# Substitutions in a minibinder against a DUF7668 domain-containing protein

The target is a DUF7668 domain-containing protein from Eubacteriales.

Target sequence: MGFTKPIEQYLFCNLLTKIHVFMYIKDIIRGENKMEELLFNLSFDIVKCIQEERYDDLEMQGCLKKTSKEYLKNVLDDYGGVLDIVQKEEYLKSFQYIKINNQDIFKTYLDLMIDGERSDLTIICEIETDDCGNVKIAIEDLHVL

Starting binder sequence: MRYYLALYAEDPSENILIAEEAESPEAARALAKNEYTFHRGGKSFPLVAVAVTEEELEELIRERGGAAVRRPKLALRLR

The predicted pose of the binder on its target:
Amino acid sequence: MGFTKPIEQYLFCNLLTKIHVFMYIKDIIRGENKMEELLFNLSFDIVKCIQEERYDDLEMQGCLKKTSKEYLKNVLDDYGGVLDIVQKEEYLKSFQYIKINNQDIFKTYLDLMIDGERSDLTIICEIETDDCGNVKIAIEDLHVL
Amino acid sequence: MRYYLALYAEDPSENILIAEEAESPEAARALAKNEYTFHRGGKSFPLVAVAVTEEELEELIRERGGAAVRRPKLALRLR
């Protein structure tokens, strides 16, 4: 029986992707060109969740352990404008990350698109992988650079 | 007194300086012993890592920032 509760299936859409990400992370760690793409996609998915106001999903996945929904909403409200997620390729142009060598820890930096333009409002995420290939991502900050 | 891990490109023309507040000077020094590699657009290079006080960080910012350059991002405690 492959039945899964509809709500758990929807929440596990990212978790099922997490299983595929686990398999791809092991392969991608061997290839630097693919690592950037993986880290970017994880970071962009965070921005997508914020734009879609899916903060409960972020909380459930542990992505808010270093911040809060209230903090993120306040920063966005104070900055103003409309967060745009349509132009994914434009997001890639601002993507940067730091690898902490000898650890499976990355810090990613992604400038938000506001009102259709790249802004100086940057989301910072910390991404950890473990020996089993599990991936954890947390929003560290949302800040003007 | 606040202590920071400062990460910056050895080549000043890269205009990369990132600072993160540490819980203690010992924590900052321990973090500074790690090796950090910066990545952007398929390019990568190592960062210099130093433990600094707030005063030393402000001096480092002035040396690398100039009047037209934005200050580096600082990690802040969450509310």

All structures and effects on binding are computational predictions, and none has been confirmed by experiment.

## The binder's sixth strand and nearby loops

The predicted effect of E35S, V69P and A75Y, judged against the starting binder, is an improvement. Binder A75, in strand 6, has no consistent target contact, whereas Y75 lies against target I124, D141, H143 and L145. Loop residue S35 keeps the backbone pairing of E35 with target N101 and adds another hydrogen bond to it. Position 69 stays clear of the target. The aromatic ring and the small hydroxyl may both help, although the pose also shifts. This mutant becomes the baseline, the design on which subsequent mutants are built.

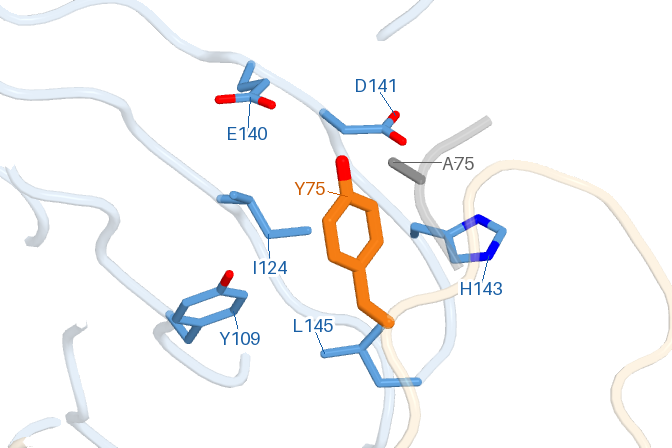
A75Y among target Y109, I124, E140, D141, H143 and L145, with the old binder superposed on the new pose, the old side chain gray, the new one orange and target residues blue. In every panel, a dashed line is a polar contact in that particular model; the description keeps to bonds found in a majority of the models.

Carrying I18V, G41N, R71D and R77L, the binder is predicted to outperform the baseline. In strand 2, V18 only grazes target I98 and Y109, where I18 rested against I98. Loop residue N41 gains a backbone hydrogen bond to target E36, while D71 gives up a faint contact with H143. R77L removes both a salt bridge to target D111 and a positive charge near R118, and binder Y75 loses contact with I124 and D141. The new bond and reduced repulsion may outweigh these losses. All four substitutions enter the baseline.

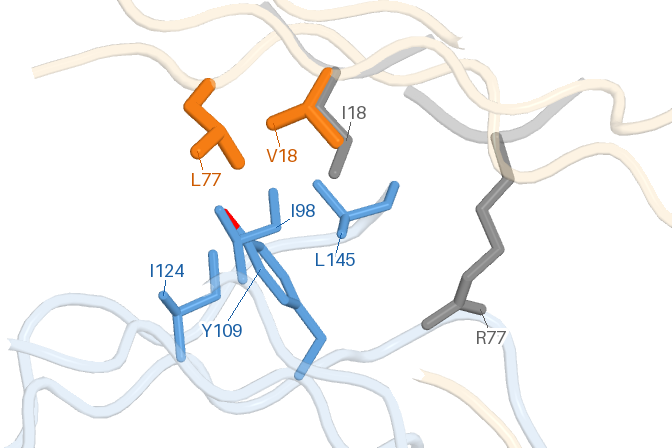
R77L and I18V with target I98, Y109, I124 and L145, the old binder superposed on the new pose.

The binder is next changed by A30E, N34L, Y75P and L77R, and predicted binding is impaired. Loop residue L34 still meets target I100 but cannot form the hydrogen bond that N34 makes to Q103. In a shifted pose, P75 reaches I124 and D141, where Y75 had no lasting contact, and R77 regains the D111 salt bridge and contacts Y109 and T122. Helix residue 30 remains off the interface. The added contacts do not explain the decline, though proline may suit a strand poorly. The baseline is retained.

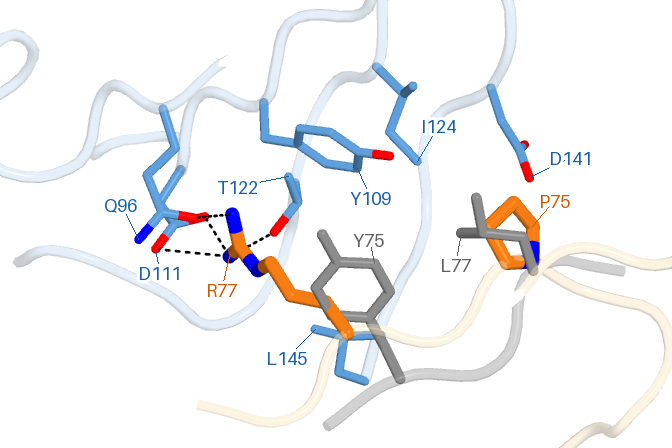
L77R and Y75P with target Y109, D111, T122, I124 and D141, the old binder superposed on the new pose.

## Strands 1 to 5 and their connecting loops

As a variant of the baseline, the V18Q, E20N, S35N and Y36L mutant is predicted to be a much weaker binder. It cannot be placed reliably on the target, so only the former contacts can be read. Binder E20, in strand 2, forms a salt bridge with target K107, and Y36, in strand 3, covers I98 and I100. Losing that charge and ring, while making position 18 polar and altering the partner of N101, may remove too much at once. The mutant is dropped.

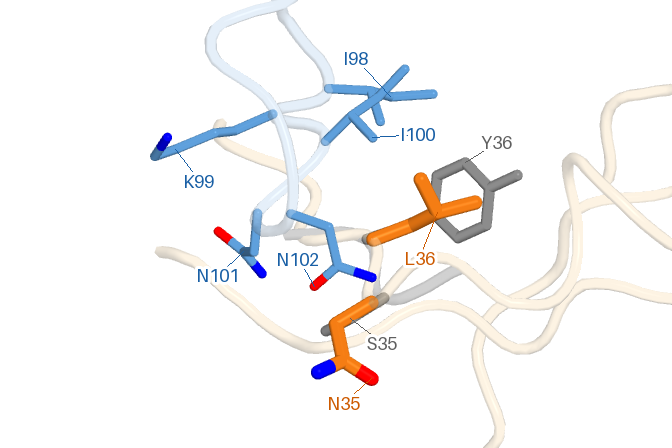
S35N and Y36L beside target I98, K99, I100 and N101.

Scoring V18A, E20P and R40K suggests much poorer binding, and the baseline stands. Again the model finds no dependable arrangement. Alanine offers less surface near target I98, and lysine replaces the strand 3 arginine that lies against Q96. Proline cannot pair with K107 and lacks a backbone NH, so it may also distort strand 2.

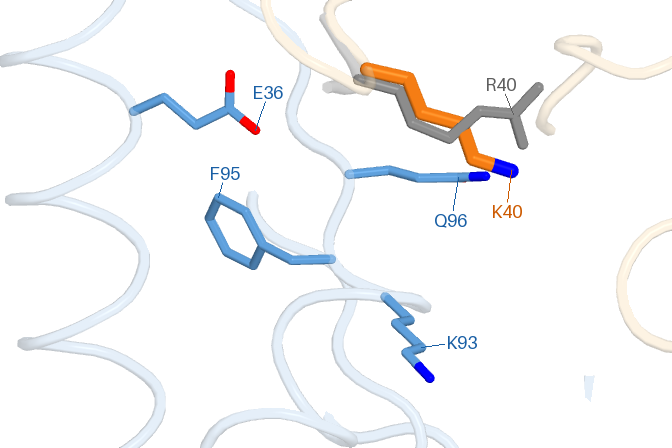
R40K near target E36, K93, F95 and Q96.

With E20M, L77I and R79A, predicted binding goes down. M20 lies against target K107 but forms no salt bridge. I77 gains contacts with Y109 and L145 that L77 lacks, and terminal residue 79 remains unengaged. The lost charge pair is a plausible cause, even though methionine also removes a negative charge near target E140. None of the three is kept.

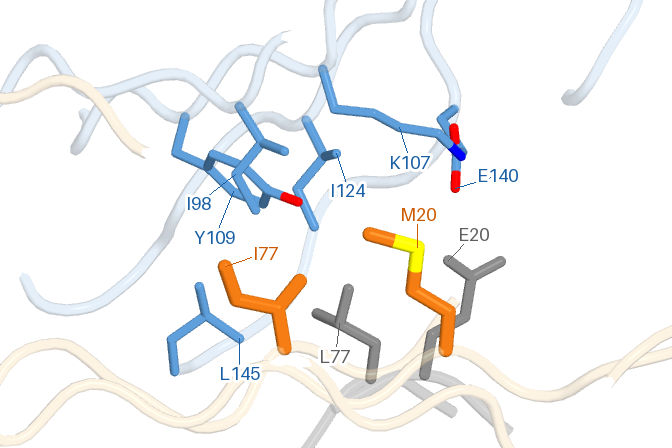
E20M and L77I with target K107, Y109, E140 and L145.

The predicted effect of L7V, N34H, S35Q and H39I is a large reduction in binding relative to the baseline, which is kept. The shorter V7, in strand 1, no longer reaches target I98. Q35 and the strand 3 residue I39 preserve backbone pairing with N101 and Y97, respectively, but each loses an additional hydrogen bond to its partner. H34 maintains the contacts with I100 and Q103. Backbone pairing alone therefore appears insufficient.

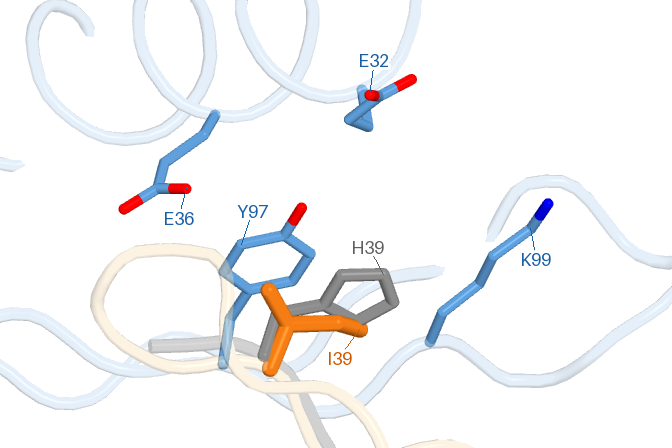
H39I near target E32, E36, Y97 and K99.

The binder carrying N15R, F45I, V48I and V50E is expected to outperform the baseline. These positions lie in a loop (15), strand 4 (45) and strand 5 (48 and 50), and none contacts the target consistently before or after substitution. Elsewhere, binder R70 gains a hydrogen bond to the backbone of target L145. The benefit is presumably indirect, perhaps through the way the fold presents its binding face. All four are carried forward.

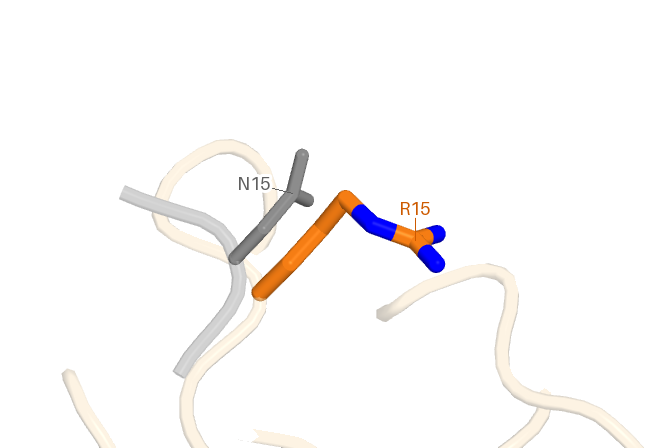
N15R, with no target residue close enough to be drawn.

## The surface around target I98

The binder is changed by V18F, S35A and Y36A, and what follows is a severe impairment of predicted binding. F18 adds target Y109 to the I98 contact of V18. However, A35 loses the extra hydrogen bond to N101, and A36 merely brushes the I98 and I100 surface that tyrosine covers. The R70 bond to L145 also disappears. Extra bulk at position 18 seems unable to offset these losses, and the baseline is unchanged.

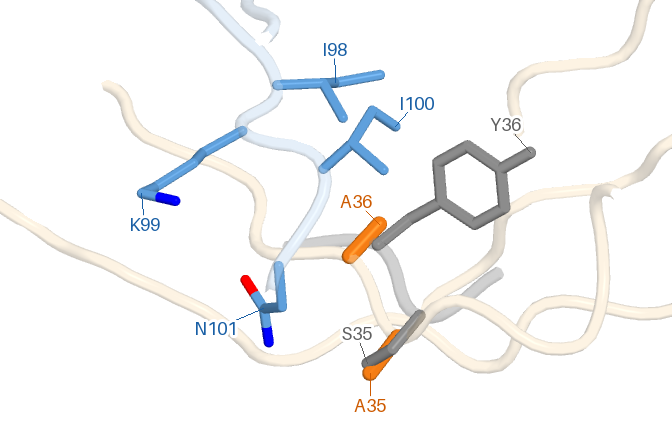
S35A and Y36A beside target I98, K99, I100 and N101.

As a variant of the baseline, the E20K, S35R, Y36F and L47Q mutant is a far weaker binder in the model and is set aside. No trustworthy complex emerges. Lysine puts a positive charge where glutamate paired with target K107, and arginine replaces the small partner of N101. Glutamine makes a loop contact with I98 polar. Amid these changes, the mutant says little about whether phenylalanine alone could replace Y36.

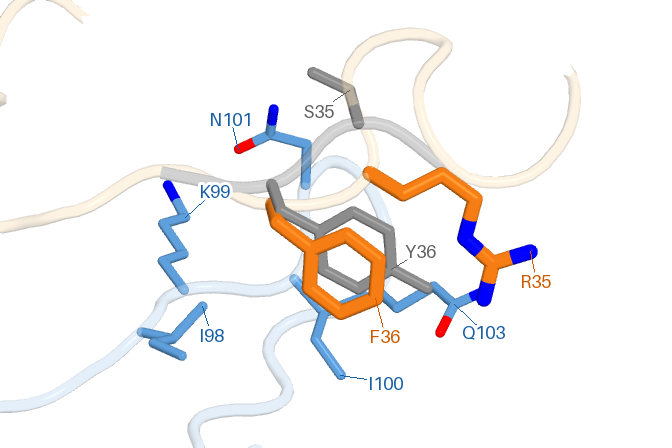
Y36F and S35R with target I98, I100, N101 and Q103.

Scoring V18E, L47I, R70E and L78N suggests much poorer binding. E18 leaves target I98 for Y109 and a salt bridge with K107, and I47 also loses I98, although binder F38 now touches it. In the loop preceding strand 6, E70 forfeits the salt bridge to D120 and the bond to L145. N78 trades Y109 for a glancing contact with Q96. Binder N41 and D71 also lose hydrogen bonds, to E36 and H143 respectively. One new salt bridge apparently cannot repay such widespread losses, and the mutant is discarded.

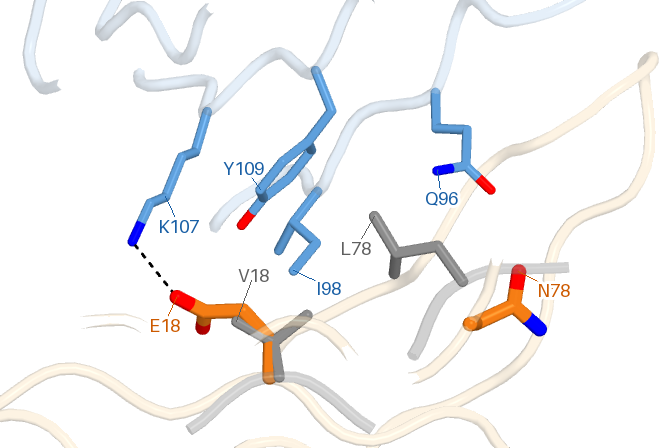
V18E and L78N with target Q96, I98, K107 and Y109.

With V18I, Y36I, L47N and L78M, predicted binding falls sharply, leaving the baseline in place. The binder's position becomes too uncertain to assign contacts. In the baseline, residues 18, 36 and 47 all meet target I98, and L78 meets Y109. Since the starting binder accommodates I18, the missing ring at 36 and the polar residue at 47 are likelier causes.

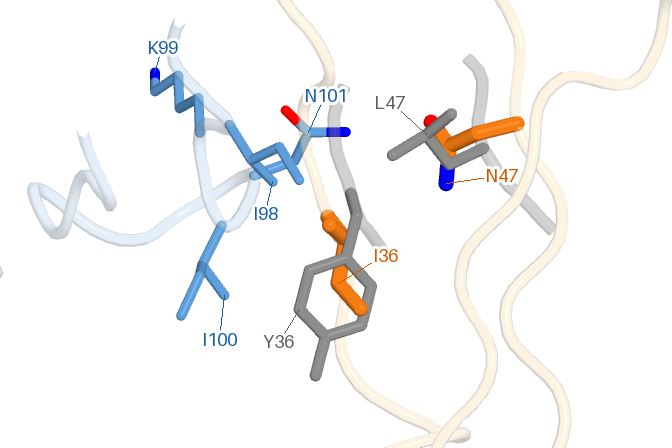
Y36I and L47N with target I98, K99, I100 and N101, the mutant superposed on the baseline pose.

The effect of Y36H, F38Y and L74F, judged against the baseline, is a predicted reduction. The smaller, more polar H36 keeps target I98 but loses I100. Y38, in strand 3, adds a hydrogen bond to its existing contact with Q96, and F74, in strand 6, moves from H143 to I124 and L145. Binder S35 and L78 gain contacts, but the E20 salt bridge and the R70 bond to L145 are lost. These losses may combine with the uncovering of I100. The substitutions are not adopted.

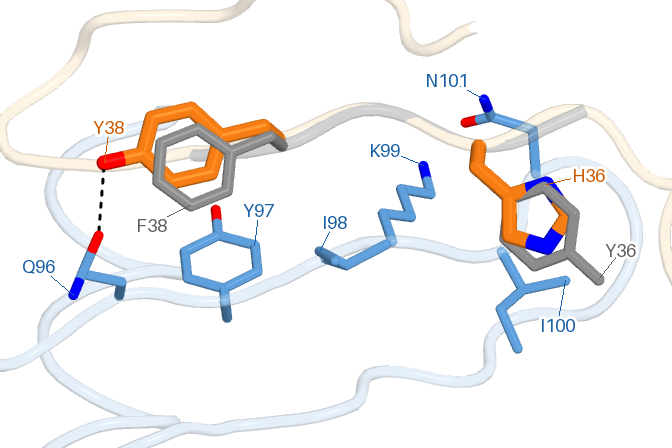
Y36H and F38Y along target Q96, Y97, I98, K99 and I100.

Carrying V18S, E20I and N41E, the binder is predicted to underperform the baseline by a wide margin. S18 exchanges nonpolar contact with target I98 for a hydrogen bond to Y109, and I20 loses the K107 salt bridge. E41 loses the backbone bond to target E36, only skirting it and K93, and an acid may be unwelcome beside that glutamate. Binder L78 gains Q96, while R70 loses its bond to L145. The baseline is retained.

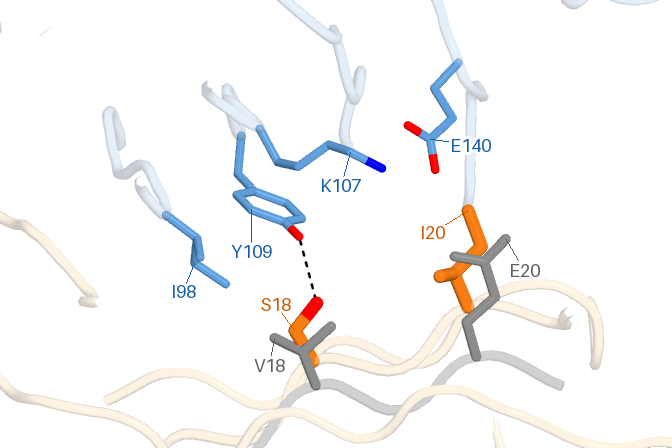
V18S and E20I with target I98, K107, Y109 and E140.

## The strand edge at target Q96 and the patch around L145

The binder is changed by R40V, L76V and L78V, and predicted binding is impaired. V40 preserves contact with target Q96 and removes a positive charge near R118. V76, in strand 6, keeps L145 but loses Y109, and V78 moves from Y109 to Q96. Binder F38 gains I98, but the N41 bond to E36 and the R70 bond to L145 vanish. Valine may be too short to cover Y109 from either position. The mutant is not kept.

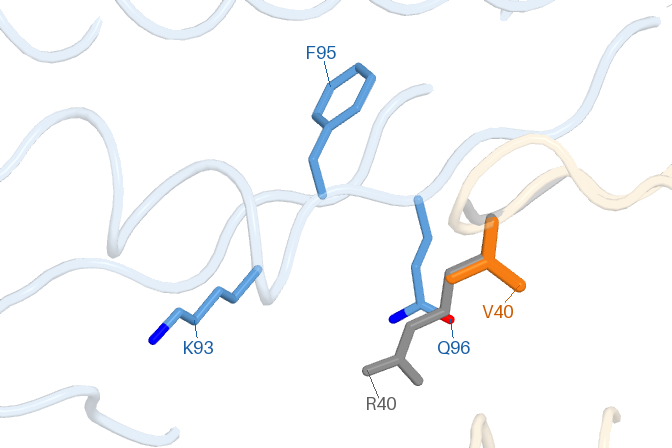
R40V beside target K93, F95 and Q96.

As a variant of the baseline, the H39I, R40Y, R70E and L74F mutant is expected to bind much more weakly and is dropped. I39 preserves the current contacts with target Y97, and Y40 keeps Q96 while adding a hydrogen bond to the K93 backbone. F74 leaves H143 for I124, E140 and D141. E70 loses both D120 and L145, and binder N41 and D71 lose their hydrogen bonds. Reversing the charge opposite D120 is a plausible contributor.

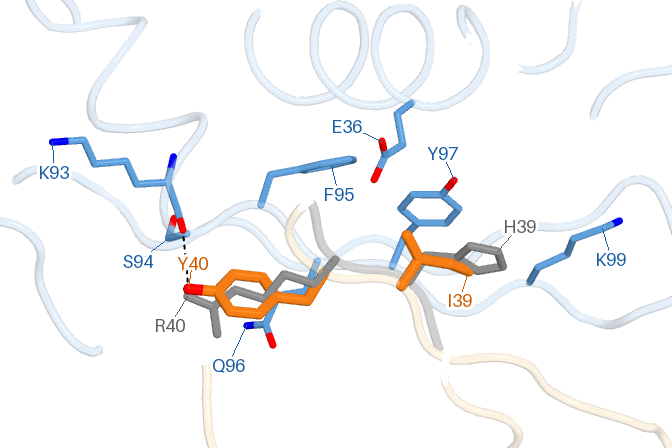
H39I and R40Y with target K93, F95, Q96 and Y97.

Scoring R40A, L47R and R70L suggests much poorer binding, so the baseline again stands. A40 still touches target Q96, but R47 loses I98, and L70 engages neither D120 nor L145. Binder F38 reaches I98, while N41 and G42 both lose their backbone bonds to E36. The mutant puts a charge at a nonpolar contact and removes one from a salt bridge, and either could account for the decline.

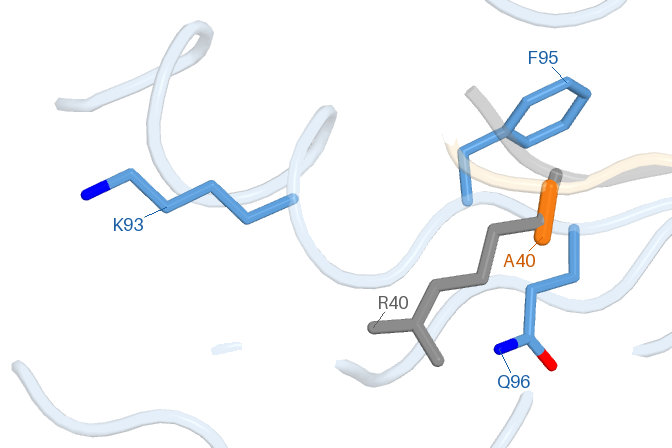
R40A beside target K93, F95 and Q96.

## The complete interface

The best design combines E35S, V69P and A75Y with I18V, G41N, R71D and R77L, and with N15R, F45I, V48I and V50E. Its interface is modelled with confidence, and it is predicted to bind far better than the starting binder.

Final binder sequence: MRYYLALYAEDPSERILVAEEAESPEAARALAKNSYTFHRNGKSIPLIAEAVTEEELEELIRERGGAAPRDPKLYLLLR

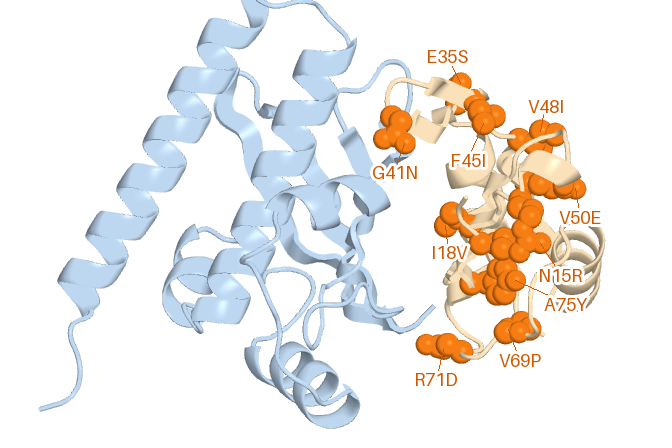
The final complex, with the target pale blue, the binder pale orange and side chains that differ from the start as orange spheres.

Because every mutant combines substitutions, preferences at single positions remain inferences. The predictions favor a binder that pairs with the target's strand edge, through the backbones of S35, T37 and H39 opposite target N101, K99 and Y97. Small hydroxyl side chains at 35 and 37 suit N101. Target I98 calls for nonpolar cover from binder L7, V18, Y36 and L47, with the large ring of Y36 also reaching I100. Binder L74, L76 and L78 supply further nonpolar contact across target H143, L145 and Y109.

Around these surfaces, the predictions favor an acid at binder position 20 for target K107 and an arginine at 70 for D120 and the L145 backbone. Binder F38 and R40 lie against Q96, D71 hydrogen-bonds to H143, and the backbone at 41 and 42 bonds to E36. The predictions disfavor polar residues against I98, shorter side chains at 7, 36, 76 and 78, loss of the charge at 20 or 70, and proline in the strands. Every mutant that replaces binder E20, Y36, R40, L47 or R70 has weaker predicted binding, even when it gains contacts elsewhere.